Q: The target is the cell cycle response regulator CtrA from Alphaproteobacteria.

Target sequence: MDVDGKPVHLTGKEYQMLELLSLRKGTTLTKEMFLNHLYGGMDEPELKIIDVFICKLRKKLSEVTGGENYIETVWGRGYVLRDPAPAEQTDGPRLALRA

Starting nanobody: QVQLVESGGGLVQPGGSLRLSCAASGSIANAWLIGWYRQAPGKQRELVAHILADGNIEYADSVKGRFTISRDNAKNTVYLQMNSLKPEDTAVYYCNEFIYDDDDDDDDDYEYYDSWGQGTQVTVSS

The two are predicted to dock like this:
């Protein structure tokens, strides 16, 4: 995965998380939707693992983007990938996924 | 596995305050998640607040603005200051520490350790 010309190493689960967020950009995804995407409804861990993966993603993205926050928590619902909010918009880099 | 012991629960009137403490038997500095859940009778256990490994703090909407989570890593203790308590806050409050092994082979296997305290009862009644 490459952000602003810099490679970012993601684990398989982290990549799948960001993949789903990117495919559904602007749509709030529940923790259950993430679990289903990652595990296909089989041998699912507890929902809190999704919070851990989000934390890892935020940390890795922040390190290469200088502190930009692309993943928003929607309390009671889940997580959503957005460009920085219009009122809080910055000139931060855009995320790019590679296959 | 870390042992967690909660204290500070009790009976308070609506609008009152309580401070919960969770003493850990080992270091909490490296937890991926450390925080508080609660479970009311007949309901599922729900997240109240937690501190993530990156230092970010997340609160449930129902407690935001009223509860404050904090930690003291030197004392291996996490706190929950609960203000403006409501009858709806009545529950057993559990301390939780979650440690996840950042295994590069996570497509097939991963390890995590999920530690829970015994819980402390909070009752908000007029």
């Amino acid at each position: 995965m490459d952000v602003d010309g810099k490679p970012v190493h993601l684990t398989g689960k982290e990549y799948q998380m960001l993949e789903l967020l990117s495919l559904r950009k602007g749509t709030t995804l529940t923790k259950e939707m993430f679990l289903n995407h990652l595990y296909g409804g089989m041998d699912e861990p507890e929902l809190k693992i999704i919070d851990v993966f989000i934390c890892k993603l935020r940390k890795k993205l922040s390190e290469v983007t200088g502190g930009e926050n692309y993943i928003e928590t929607v309390w009671g619902r889940g997580y959503v990938l957005r460009d920085p909010a219009p009122a809080e918009q910055t000139d931060g880099p855009r995320l790019a996924l590679r296959a | 596995q870390v042992q967690l012991v909660e204290s500070g629960g009790g009976l308070v009137q609506p609008g009152g305050s309580l401070r919960l403490s969770c003493a850990a038997s080992g270091s909490i500095a490296n937890a991926w998640l450390i925080g508080w859940y609660r479970q009311a009778p007949g309901k599922q256990r729900e997240l109240v607040a937690h501190i993530l490994a990156d230092g970010n703090i997340e609160y449930a909407d129902s407690v935001k603005g009223r509860f404050t989570i904090s930690r003291d890593n030197a004392k291996n203790t996490v706190y929950l200051q609960m203000n403006s308590l409501k009858p709806e806050d009545t529950a057993v409050y559990y301390c939780n520490e979650f440690i996840y092994d950042d295994d590069d082979d996570d497509d097939d296997d991963y390890e995590y350790y999920d530690s829970w305290g015994q819980g402390t009862q909070v009752t908000v009644s007029s």

A: All structures and binding outcomes here are computed predictions, not measurements.

Q: Numbering each chain sequentially, what do nanobody changes D54H in CDR2 and Y100F and Y110D in CDR3 do?

A: The start has no reliable pose, so its contacts are unknown. The variant is inferior by the score and equally unplaced.

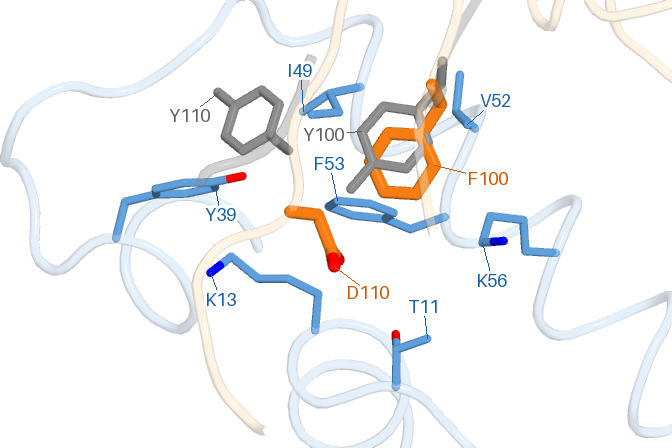
Y100F and Y110D near target Ile49 and Phe53, with old side chains gray, new ones orange and target residues blue. Only one of the repeated predictions is pictured each time, with dashes for its possible hydrogen bonds; some don't hold up in repeat predictions, and the text doesn't count them.

Q: And F98L, in CDR3?

A: It scores about level, still without a trustworthy pose. The start remains the working design.

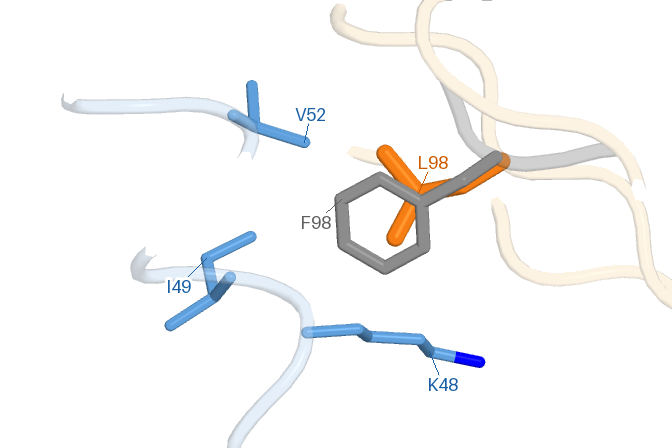
F98L near target Lys48, Ile49 and Val52.

Q: What about N96G, D107S and D114F, in the same loop?

A: The trio is inferior by the score, with no dependable contacts to explain why.

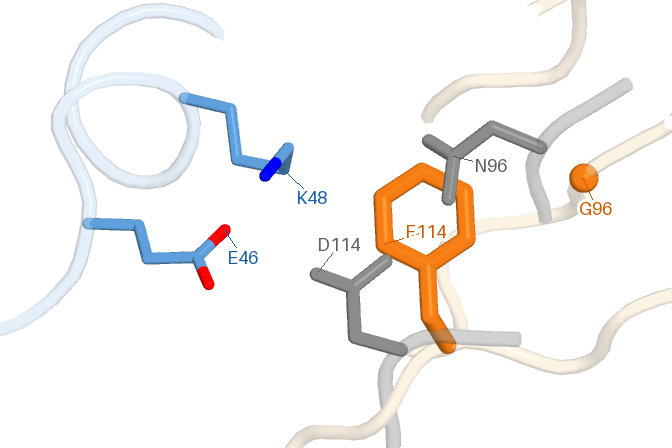
D114F and N96G near target Glu46 and Lys48.

Q: How does Y100M fare?

A: It is superior by the score and becomes the working design. A pose emerges, with Met100 against target Ile49 and Val52. Flexible methionine may fit this hydrophobic helix surface better than an aromatic ring.

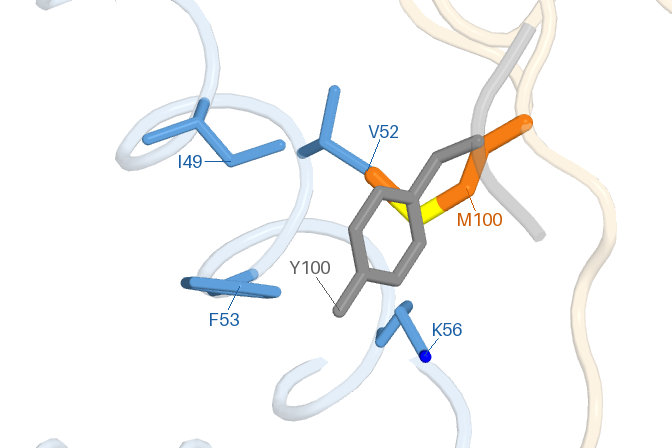
Y100M near target Ile49 and Val52.

Q: CDR3's Asp108 grazes target Lys13. What does D108V do?

A: The score is essentially unchanged, so aspartate stays. Valine finds no lasting partner, and nanobody Phe98 loses target Ile49.

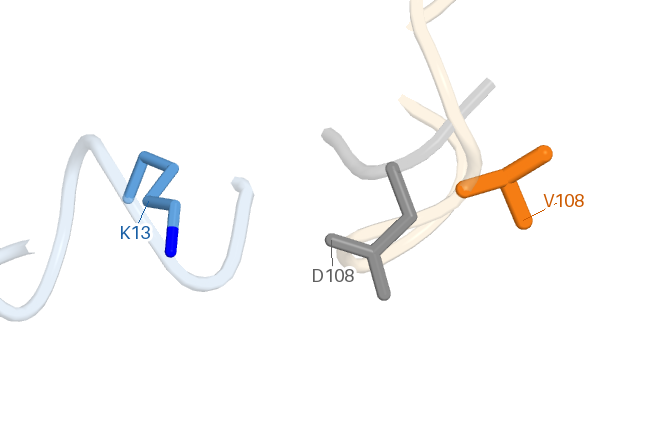
D108V near target Lys13.

Q: CDR2's Glu58 forms a salt bridge with target Lys31, rests on Trp75 and lies near the like-charged Asp51. What about E58D?

A: This change is far superior by the score and is kept. Asp58 remains near target Asp51 and gives up the bridge, but meets Thr73 and hydrogen-bonds to Gly76's backbone. Nanobody Ile57 and Tyr59 gain contact with target Trp75, and nanobody Leu33 with Asp51. The shorter side chain probably lets CDR2 settle against this target loop.

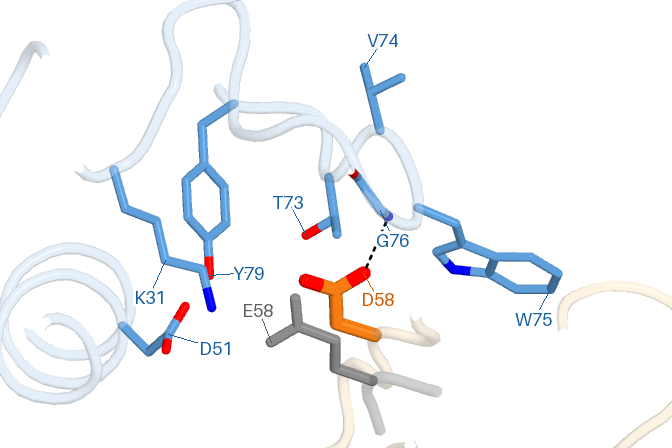
E58D near target Lys31, Thr73, Trp75 and Gly76.

Q: CDR2's Ile57 makes a backbone hydrogen bond to target Trp75. What happens with I57T?

A: By the score it is inferior, and it is dropped. The bond survives, nanobody Lys64 and Tyr110 gain contacts, and nanobody Leu33 loses target Lys48. These shifts offer no clear explanation.

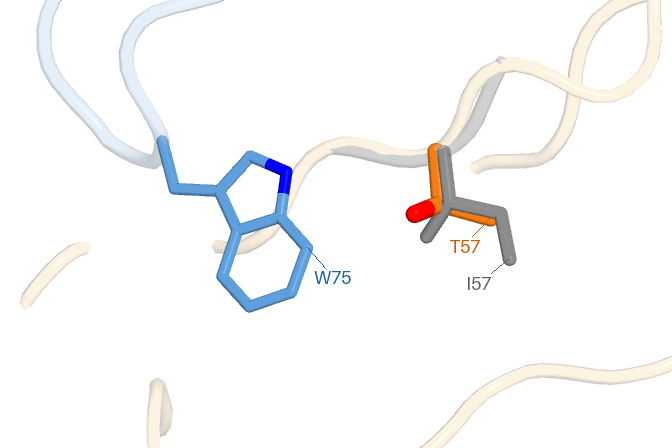
I57T near target Trp75.

Q: CDR1's Leu33 touches target Lys48, Asp51 and Val52, CDR2's Leu52 touches Asp51, and CDR3's Asn96 hydrogen-bonds to Lys48. How do L33A, L52T and N96T fare?

A: They are far inferior by the score, and the pose becomes unreliable. Smaller side chains may leave gaps against the helix, though no single change can be blamed.

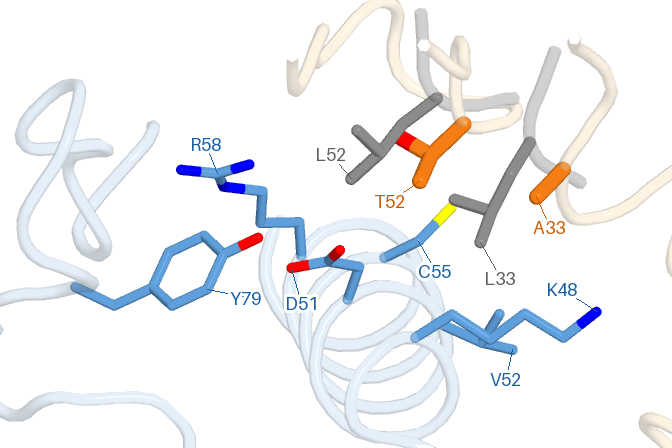
L52T and L33A near target Lys48, Asp51 and Val52.

Q: What about L33F with D102Y and D105E? In CDR3, Asp102 forms a salt bridge with target Lys56, while Asp105 has no stable partner.

A: This round roughly ties and is not kept. Phe33 retains target Lys48 and Asp51, Tyr102 leans on Lys56, and Glu105 brushes His9. New packing may offset the lost bridge.

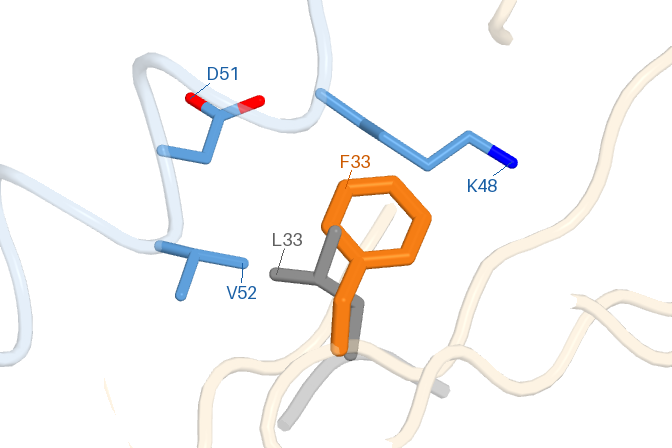
L33F near target Lys48, Asp51 and Val52.

Q: CDR2's Asp54 rests on target Cys55, its neighbor Asn56 grazes Arg58, and CDR3's Asp106 has no lasting contact. What do D54E, N56Q and D106H do?

A: The result is far inferior by the score. Glu54 forms a salt bridge with target Arg58, and Gln56 hydrogen-bonds to Arg58 and Thr73. However, nanobody Ile57 loses its bond to Trp75, and Asp58 leaves target Thr73. The longer side chains may push CDR2 out of place.

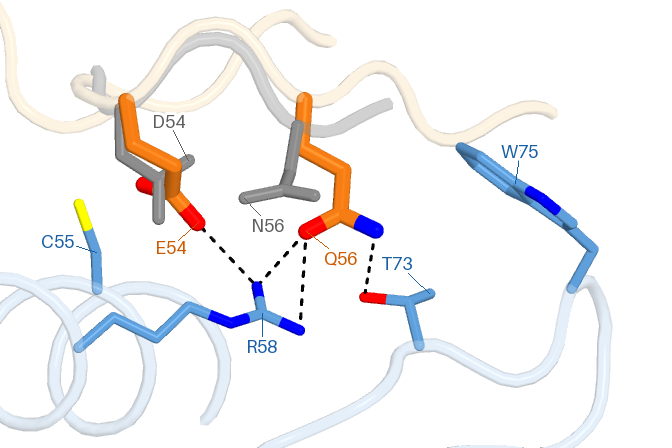
D54E and N56Q near target Cys55, Arg58 and Thr73.

Q: And D58E, N96E and F98N? Nanobody Asp58 contacts target Thr73 and Gly76, Asn96 bonds to target Lys48, and Phe98 covers target Lys48, Ile49 and Val52.

A: Far inferior by the score, this variant has no credible pose. It reverses a favorable change and removes a hydrophobic ring, and either may contribute.

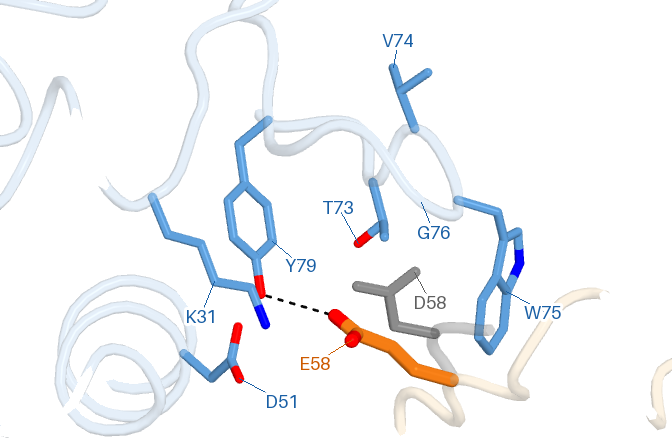
D58E near target Thr73, Trp75 and Gly76.

Q: CDR2's His50 touches target Asp51, and Asn56 grazes target Arg58. CDR3's Asp114 pairs with target Lys48 near Glu46. What follows from H50Y, N56Y and D114H?

A: By the score, the combination is far inferior. Both tyrosines hydrogen-bond to target Lys31, but the pose shifts, the Lys48 salt bridge disappears, and nanobody Ile57 and Asp58 lose Trp75 and Thr73 respectively. The added bulk may displace CDR2.

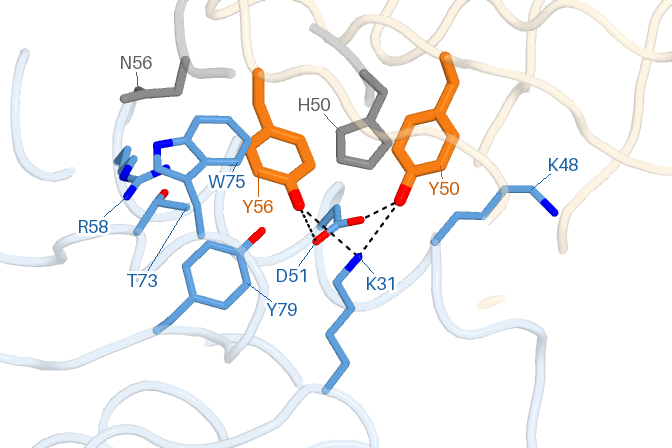
N56Y and H50Y near target Lys31, Asp51 and Trp75.

Q: Nanobody Asp58 sits against target Thr73 and Gly76, near the negative Asp51. What does D58K do?

A: Lysine proves far inferior by the score, leaving no reliable pose. Since glutamate also trails aspartate, short length likely matters more than complementing that charge.

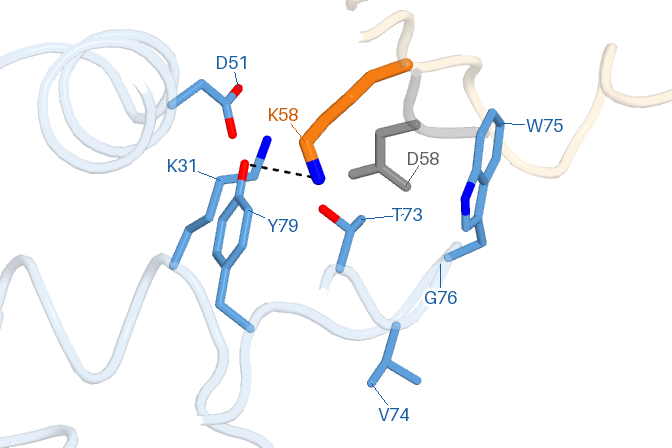
D58K near target Lys31, Asp51 and Gly76.

Q: What about I34H, I57T and D109N? CDR1's Ile34 and CDR3's Asp109 lack steady contacts, while Ile57 has its backbone bond to target Trp75.

A: Together they are superior by the score, and all enter the working design. Thr57 keeps the bond, while His34 and Asn109 find no steady partners. Nanobody Asp58 no longer sits close to target Asp51, possibly easing repulsion, and nanobody Leu33 loses Lys48 and Val52. I57T alone is inferior, so its companions seem to matter, but the contacts don't show how.

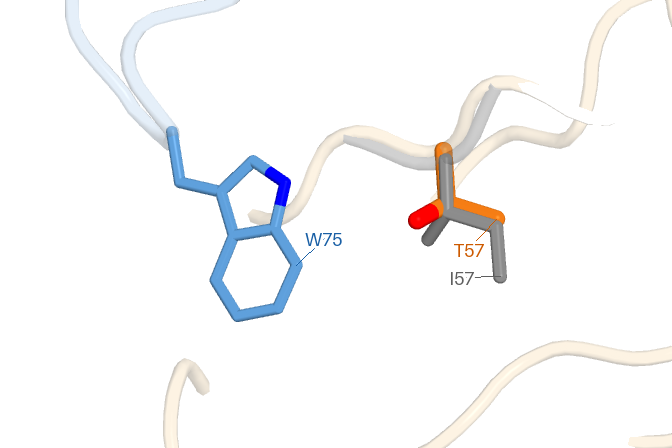
I57T near target Trp75.

Q: With Thr57 now making that backbone bond, how does T57W fare?

A: It comes out far inferior by the score. Trp57 lies against target Trp75, but the bond goes, as does the backbone pairing of nanobody Tyr59 with target Gly76. The large ring probably pries the loops apart.

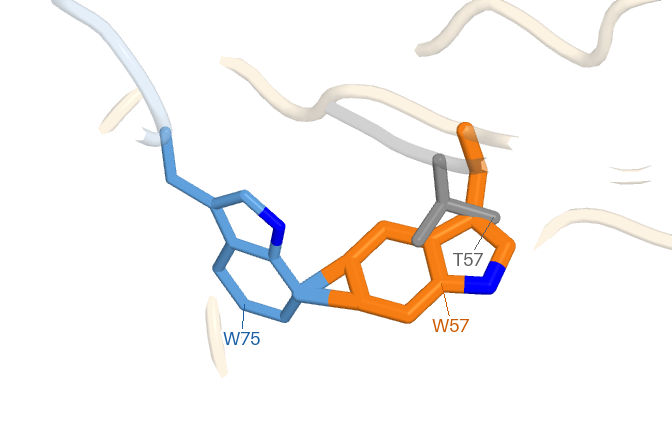
T57W near target Trp75.

Q: CDR3's Asp105 now brushes target His9. What about D105S?

A: The score barely moves, and the change is not kept. Serine loses that touch while nanobody Asp107 gains target Gly12, suggesting a tolerant edge.

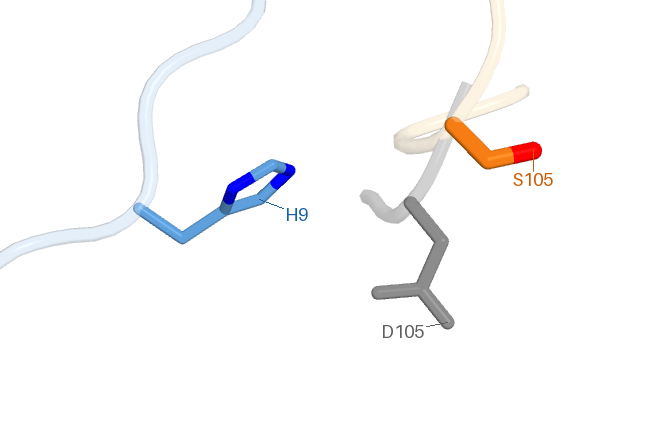
D105S near target His9.

Q: Which design is best overall?

A: The one carrying I34H, I57T, E58D, Y100M and D109N. It is far superior to the start by the score, and its interface is predicted with moderate confidence.

Final sequence: QVQLVESGGGLVQPGGSLRLSCAASGSIANAWLHGWYRQAPGKQRELVAHILADGNTDYADSVKGRFTISRDNAKNTVYLQMNSLKPEDTAVYYCNEFIMDDDDDDDDNYEYYDSWGQGTQVTVSS

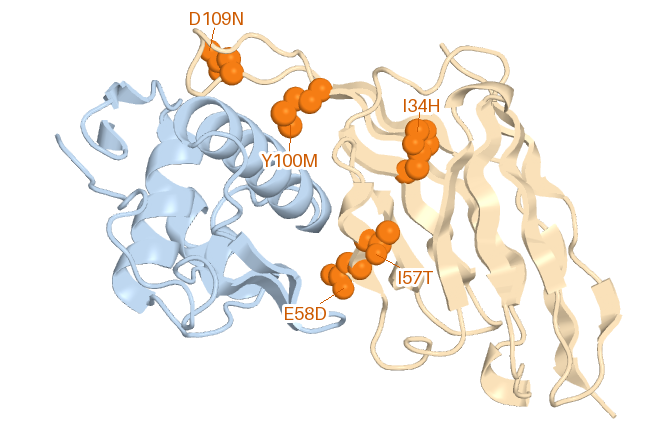
The final complex, with the target pale blue, the nanobody pale orange and changed side chains as orange spheres.

Q: What does this target want from a binder?

A: The predictions favor hydrophobic cover for the target helix around Ile49 and Val52, supplied by the nanobody's flexible Met100 and aromatic Phe98 and Trp32. They also favor a short aspartate at nanobody position 58, flanked by backbone hydrogen bonds to target Trp75 and Gly76. Nanobody Asp102, Asp108 and Asp114 pair with surrounding target lysines, though the first two appear replaceable.

They disfavor long or bulky side chains at nanobody positions 57 and 58. With less certainty, because those changes come in groups, they also disfavor enlarging 50, 54 and 56 or shrinking 33 and 52. In these models, extra salt bridges do not make up for losing CDR2's close backbone fit.